Biochemist: What surface does this nanobody cover on its target, a putative pre-16S rRNA nuclease from Verrucomicrobiota?

The target sequence is MNYLGIDWGEKRIGLAFADEIGIAMPLQAAVAASKKERMRHIAEMITQRRAQELVVGYPLNMDGSIGFKAKEVDVFIEELEKRFRLPIHRVDERLSSHSVEQGLRGQKKKPTRQSGEIDSRAAALILQDFIEERSIRSGL

The starting binder is QVQLVESGGGLVRTGGSLRLSCAASGSVSSIYAMKWYRQAPGLQREWIATIYGDGDVRYASSVEGRFTGSRENEETVYLYLNNLEPEDTAVYYCEVTVGSFTKTYWGQGTQVTVSS

Computed backbone of the complex, before any changes:
């Protein structure tokens, strides 16, 4: 199963890929200035990687409630559904994001915001958590 | 495990109204939004509304102004279908996502048929 992992942001969209091996790897983030060009970048990655399912980070508030960011992601998900007609999975970012931020802080490495490297690493962690959780459920 | 039951579908004439309901049961402690979709024969499933826990509702442009979503409680939502037209004929589905791992559950659907 080929998956594309997505960490949506207003200006940068982090991307990751996993195939049947089940190891999520960051891709170049969609950082074009316009929303239309960022969506085109996603379309190109879907085609080039033959993605079959999409995995999108879902930024709930820490108390589990839906805030403004999660509603923006819902708008994005609806656009993905309309355009690509692929299965889309949401992953609760509260449980997946702690390792990205702590790892970057501990290493004192800070990628530039324009590169989207942090965002694509976040997308890879989101995707990896999804794959591992899906594998656990299937083994039951 | 979450179980969803849609109800309230039926046969109505053009211009008519229906109220659909979706009731969730089981492990419902982390339902944060309930969504409505529909699927007409031979077409793909179409998102039509999202009802959030804070009472906010979003609509697809195809139904905005005619359909109204509301939340009765944490487990039950309604979709009021007004000014129905034949193109609204479809099976209407409720969808929820629960838990820290976004498991998605669907109901069996309720048929809405709008006659000319």
């Amino acid at each position: 199963m080929n998956y594309l992992g997505i960490d949506w942001g207003e200006k940068r969209i982090g991307l990751a890929f996993a195939d049947e091996i089940g190891i999520a790897m960051p891709l170049q983030a969609a950082v074009a200035a316009s929303k239309k060009e960022r969506m085109r970048h996603i379309a190109e990655m879907i085609t080039q990687r033959r993605a079959q399912e999409l995995v999108v980070g879902y930024p709930l508030n820490m108390d589990g409630s839906i805030g403004f960011k999660a509603k923006e992601v819902d708008v994005f998900i609806e656009e993905l559904e309309k355009r690509f007609r692929l299965p889309i999975h949401r992953v609760d970012e509260r449980l997946s994001s702690h390792s990205v931020e702590q790892g970057l802080r501990g290493q004192k490495k800070k990628p530039t915001r324009q590169s989207g490297e942090i965002d694509s690493r976040a997308a890879a962690l989101i995707l990896q958590d999804f794959i591992e959780e899906r594998s656990i459920r299937s083994g039951l | 495990q979450v179980q969803l039951v849609e109800s309230g579908g039926g046969l109505v004439r053009t211009g008519g109204s229906l109220r659909l309901s979706c009731a969730a049961s089981g492990s419902v402690s982390s339902i944060y939004a309930m969504k409505w979709y529909r699927q007409a024969p031979g077409l793909q499933r179409e998102w039509i509304a999202t009802i959030y826990g804070d009472g906010d509702v979003r609509y697809a442009s195809s139904v905005e102004g005619r359909f109204t979503g509301s939340r009765e409680n944490e487990e039950t939502v309604y979709l009021y279908l007004n000014n129905l037209e034949p193109e609204d004929t479809a099976v209407y589905y409720c969808e929820v996502t629960v838990g820290s791992f976004t498991k998605t559950y669907w109901g069996q659907g309720t048929q809405v048929t709008v006659s000319s």

Structural biologist: It covers a helical face bearing target K71, D74, E78 and E81, a loop carrying I66, and a strand around R90, with R137 at the edge. All structures and binding effects here are inferred by computation, not observed. Numbering runs sequentially along each chain, without an antibody scheme.

Biochemist: What do V98R and T102L do together in the binder's CDR3?

Structural biologist: V98 has no stable target contact, while T102 hydrogen-bonds to the backbone of target R90. The pair is predicted to be helpful and becomes the working design. L102 lies against target Y58, R90, V91 and D92, whereas R98 finds no lasting partner. Leucine's nonpolar packing is the likelier cause, though this variant does not separate the mutations.

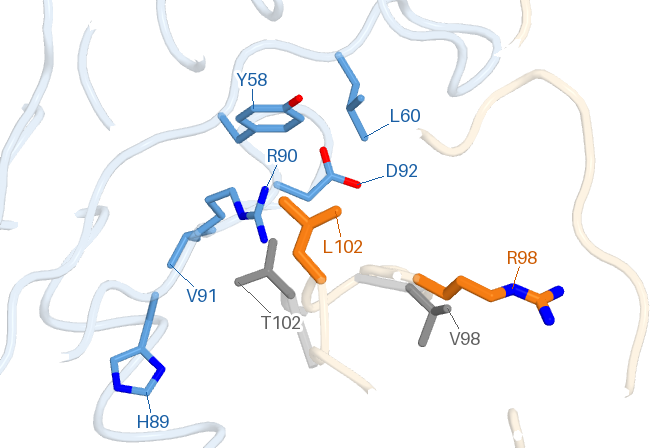
Binder T102L and V98R with target Y58, L60, H89, R90, V91 and D92, showing old side chains in gray, new ones in orange and target residues in blue. Only one of the repeated predictions is pictured each time, with dashes for its possible hydrogen bonds; the text counts only contacts that most of the models share.

Biochemist: And Y32L, in CDR1?

Structural biologist: Y32 only grazes target I66. This is a predicted gain, and it is carried forward. L32 settles against I66, suggesting a better hydrophobic fit. That comes despite lost salt bridges from binder K35 and E95 to target D74 and R90, respectively, and a lost hydrogen bond from binder Q44 to target R85.

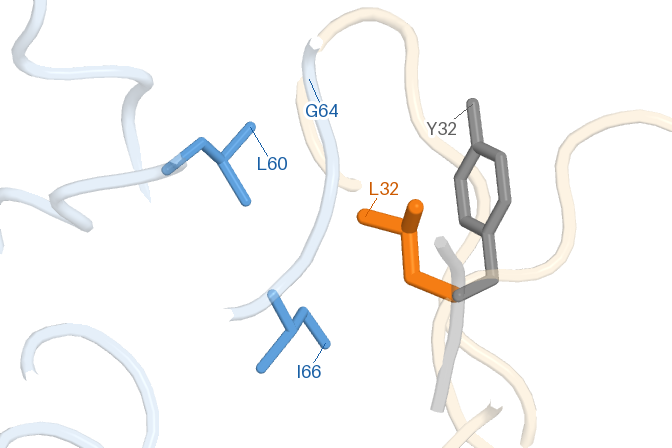
Binder Y32L beside target L60, G64 and I66.

Biochemist: How about Y52D in CDR2 with F101W in CDR3?

Structural biologist: Y52 rests against target I66 and K71 and hydrogen-bonds to D74, while F101 contacts target E133. The predicted loss is large, so neither mutation stays. The variant cannot be placed reliably on the target. Swapping an aromatic ring for an acid near D74 looks costly, but the tryptophan could contribute too.

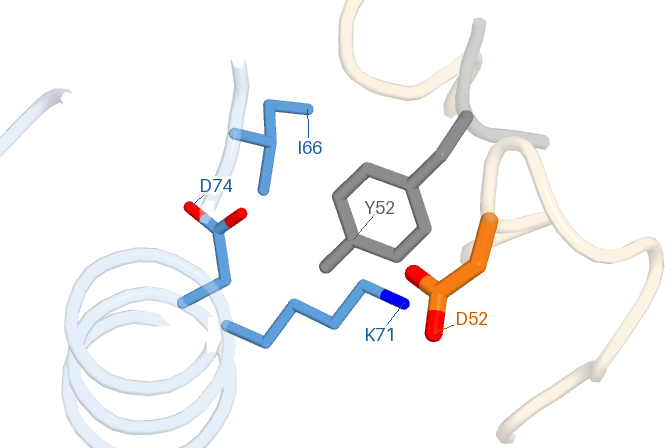
Binder Y52D with target I66, K71 and D74.

Biochemist: What happens with R58Y in the binder's CDR2?

Structural biologist: R58 forms a salt bridge with target E78. The mutation is predicted to be harmful and is dropped. The tyrosine lies against target K71 and V75, and binder K35 picks up E78, but binder Y37 loses its packing with target E81. The new contacts apparently cannot replace what arginine supplies.

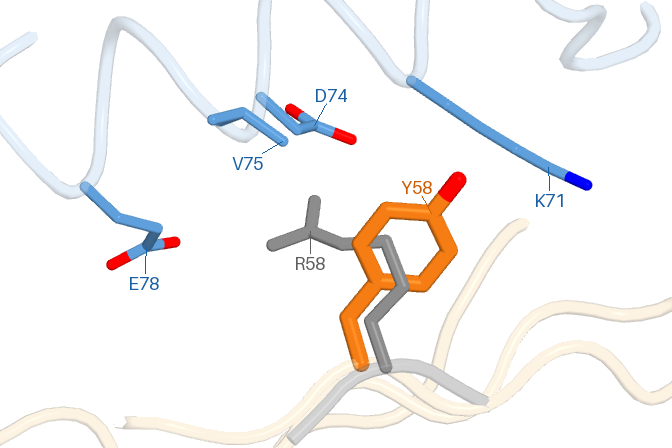
Binder R58Y with target K71, D74, V75 and E78.

Biochemist: What about D56G in CDR2 together with F101K?

Structural biologist: D56 makes a salt bridge to target K71, and F101 leans on target E133. The pair is predicted to be harmless but no improvement, so the working design stands. G56 has no stable contact, and K101 sits near the similarly positive target R137. Binder Y37 loses its E81 packing, while binder Q44 gains a hydrogen bond to target R85 and binder L102 reaches target L60. These shifts may cancel, or the original contacts may matter little.

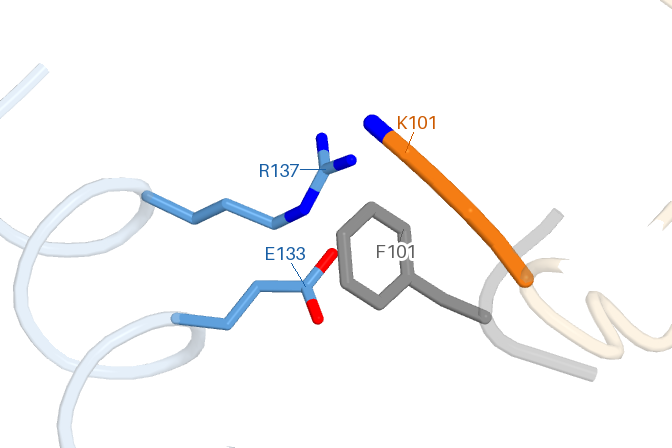
Binder F101K near target E133 and R137.

Biochemist: Back in CDR1, what does L32I do?

Structural biologist: L32 sits against target I66. The result is a predicted loss, and leucine stays. Isoleucine also meets I66, so the contacts do not explain the difference. Its branching nearer the backbone may suit this loop less well.

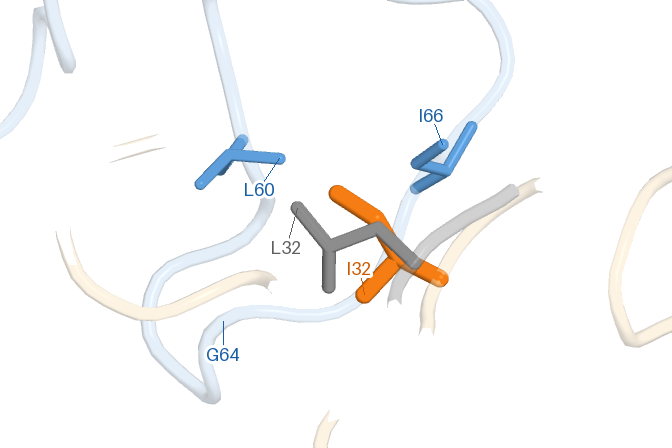
Binder L32I beside target L60, G64 and I66.

Biochemist: And Y52D by itself?

Structural biologist: The tyrosine touches target I66 and K71 and hydrogen-bonds to D74. Replacing it is predicted to be very harmful, and Y52 is retained. No dependable binding arrangement emerges, so this mutation needs no help from F101W to do damage. Aspartate probably sacrifices the ring's packing while repelling D74.

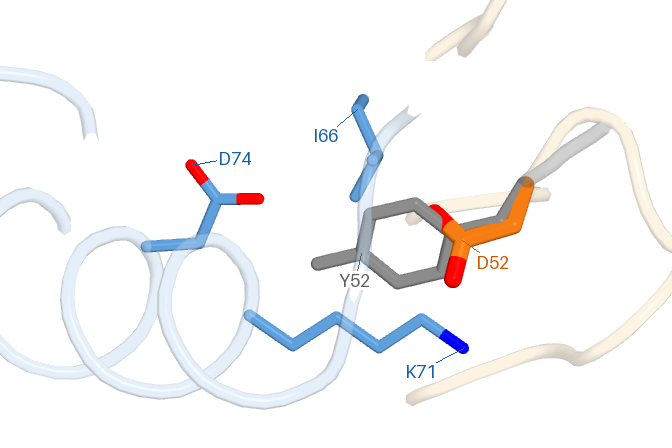
The Y52D variant laid onto the earlier design's pose, with target I66, K71 and D74.

Biochemist: How does binder R58S fare?

Structural biologist: R58 pairs with target E78. Here the predicted loss is large, and the variant is set aside. Serine makes no lasting target contact, and binder Y37 loses its packing against target E81. Serine is probably too short to offer either the salt bridge or tyrosine's partial substitute.

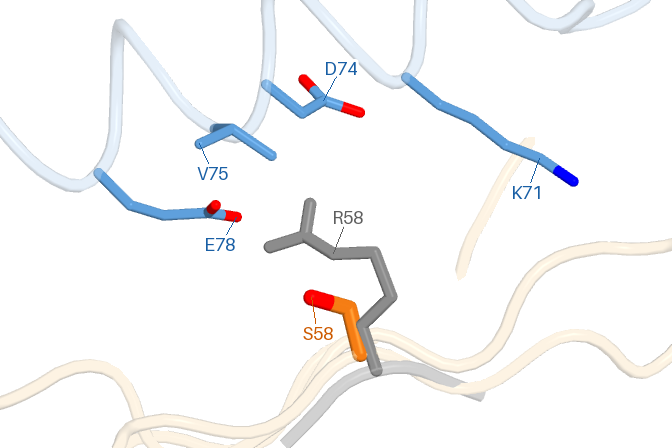
Binder R58S with target K71, D74, V75 and E78.

Biochemist: And R58N?

Structural biologist: The starting point is the same bridge to target E78. Asparagine is predicted to be very harmful, so arginine remains. N58 only brushes target V75, which suggests that polarity without reach or positive charge is insufficient.

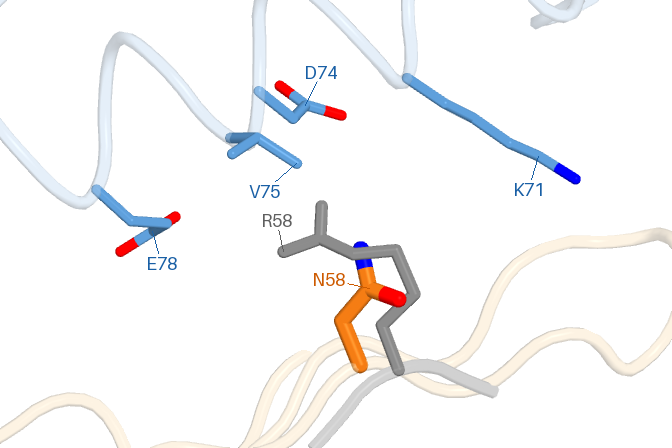
Binder R58N with target K71, D74, V75 and E78.

Biochemist: What if R58N comes with T104S in CDR3?

Structural biologist: R58 bridges to target E78, and T104 lightly touches target R90. Again there is a large predicted loss, and neither is kept. N58 skims target V75, S104 has no stable partner, and binder Y37 no longer packs against target E81. Since R58N alone fares similarly, the missing arginine is probably explanation enough.

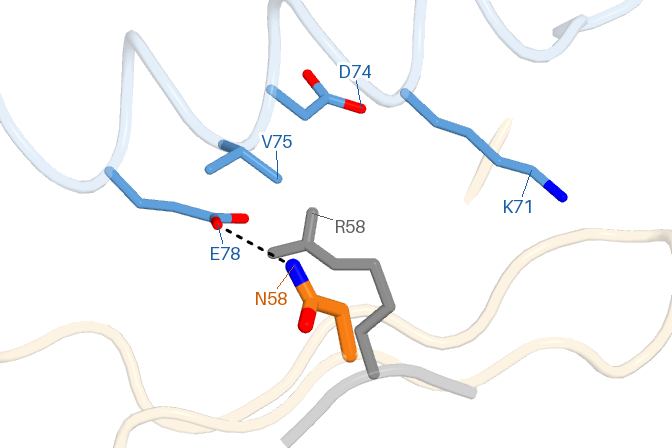
Binder R58N in the paired variant, with target K71, D74, V75 and E78.

Biochemist: What comes of A33S in CDR1 with L102T?

Structural biologist: A33 grazes target I66, while L102 covers target Y58, R90, V91 and D92. The combination is predicted to be harmful and is discarded. S33 still grazes I66, but T102 now contacts and hydrogen-bonds to target R137. Giving up the strand patch is the likely cost, although A33S cannot be cleared.

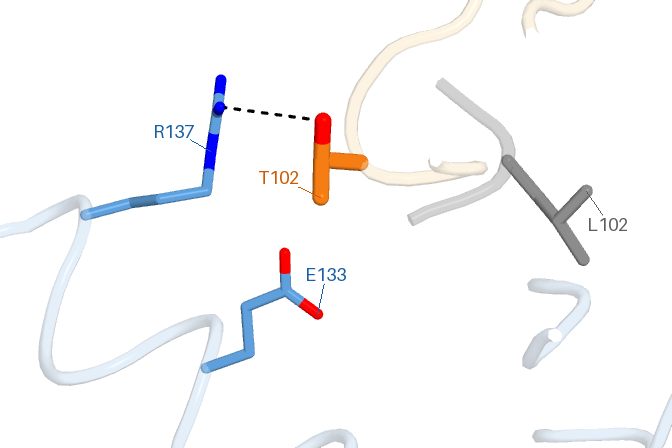
Binder L102T with target E133 and R137, the old binder laid onto the new pose.

Biochemist: And L102E alone?

Structural biologist: Leucine occupies that same patch, target Y58 and R90 through D92. This is a predicted loss, so L102 stays. Glutamate makes only glancing contact with target R137, while binder S100 takes up target V91 and the backbone of D92. Binder Y37 loses its E81 packing, and binder K103 is no longer close to R137. As with threonine, a polar side chain seems a poor replacement on this patch, and target D92 may also repel an acid.

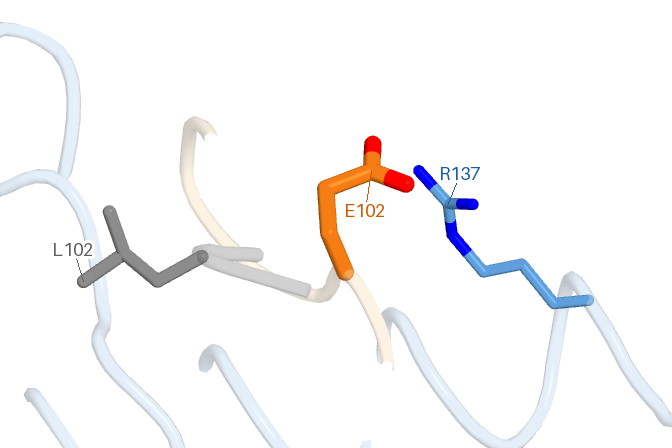
Binder L102E with target R137, the old binder laid onto the new pose.

Biochemist: What does T97I do in CDR3?

Structural biologist: In the working design, T97 scarcely reaches target R90. The mutation is predicted to be helpful and is adopted. I97 packs against R90, and binder Q44 regains its hydrogen bond to target R85. Arginine has a hydrocarbon stretch beneath its charged tip, which plausibly suits a larger nonpolar neighbour.

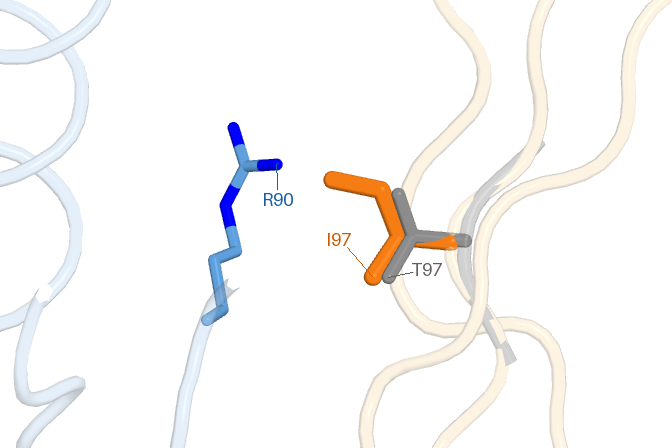
Binder T97I beside target R90.

Biochemist: How about V57I in CDR2?

Structural biologist: V57 has no persistent contact with the target. The change is predicted to be harmless, with no benefit, and valine is kept. I57 makes no such contact either, so the extra carbon presumably adds nothing to the interface.

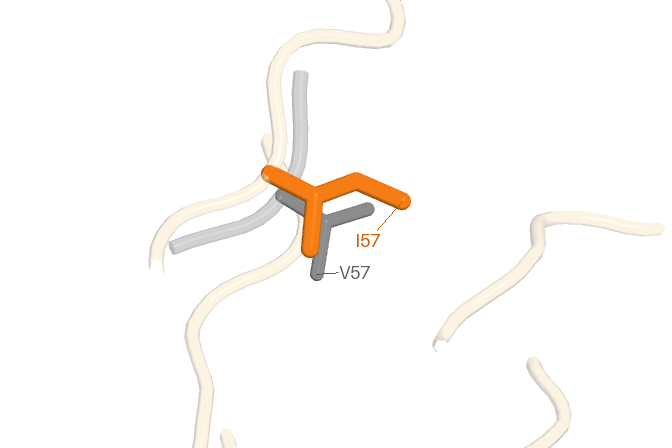
Binder V57I, with no target residue close enough to draw.

Biochemist: And K103D in CDR3?

Structural biologist: K103 lies near target R137, positive beside positive. There is neither a predicted gain nor a predicted loss, and the working design is unchanged. D103 only just reaches R137 and forms no salt bridge. Charges at this edge may be too loosely paired or too screened by water to matter.

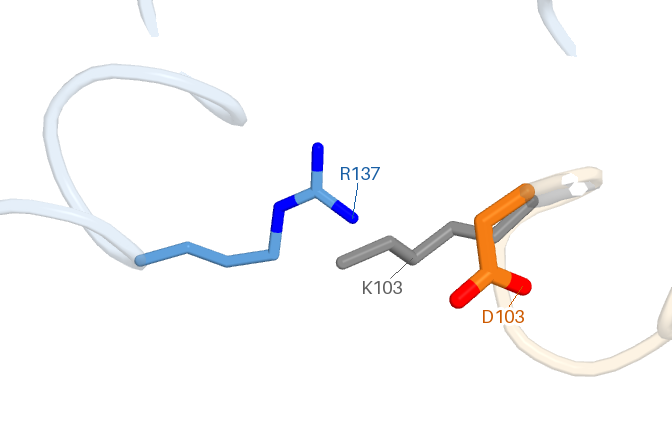
Binder K103D near target R137.

Biochemist: What does Y52D do with I97 in place?

Structural biologist: Y52 still lies against target I66 and K71 and hydrogen-bonds to D74. The predicted loss is again large, and tyrosine stays. The binder has no trustworthy placement, so the added CDR3 packing apparently cannot compensate.

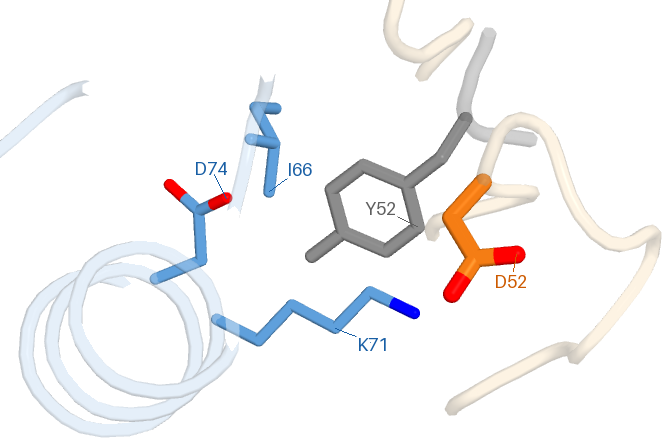
Binder Y52D in the I97 background, with target I66, K71 and D74.

Biochemist: Which design is best overall?

Structural biologist: The one carrying Y32L, T97I, V98R and T102L, a large predicted gain over the start with a confidently modelled interface.

Its sequence is QVQLVESGGGLVRTGGSLRLSCAASGSVSSILAMKWYRQAPGLQREWIATIYGDGDVRYASSVEGRFTGSRENEETVYLYLNNLEPEDTAVYYCEVIRGSFLKTYWGQGTQVTVSS

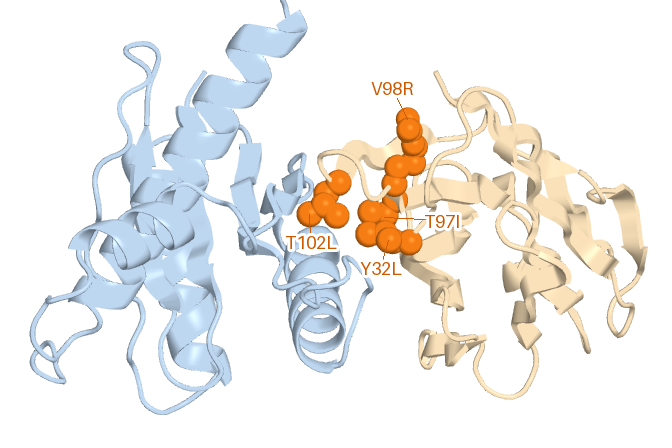
The whole final complex, with the target pale blue, the binder pale orange and side chains that differ from the start as orange spheres.

Biochemist: So what does this target want from a binder?

Structural biologist: The predictions favor nonpolar packing over the target's loop and strands: binder L32 against L60 and I66, binder I97 against R90, and binder L102 across Y58, L60 and R90 through D92. Shape seems to matter too, since leucine at 32 outperforms both tyrosine and isoleucine.

Along the target's helix, they favor tyrosine at binder 52, combining ring packing with a hydrogen bond to D74, and a long, positive arginine at binder 58 facing E78. Binder D54 pairs with target K71, and framework Y37, Q44 and W47 meet target E81, R85 and E78, respectively, though no variant tests these positions.

The predictions argue against aspartate at binder 52, short neutral residues or even tyrosine at 58, and polar residues at 102. They are indifferent to V57I, K103D and the D56G and F101K pair, so a nearby charge alone is a poor guide to which positions carry the interface.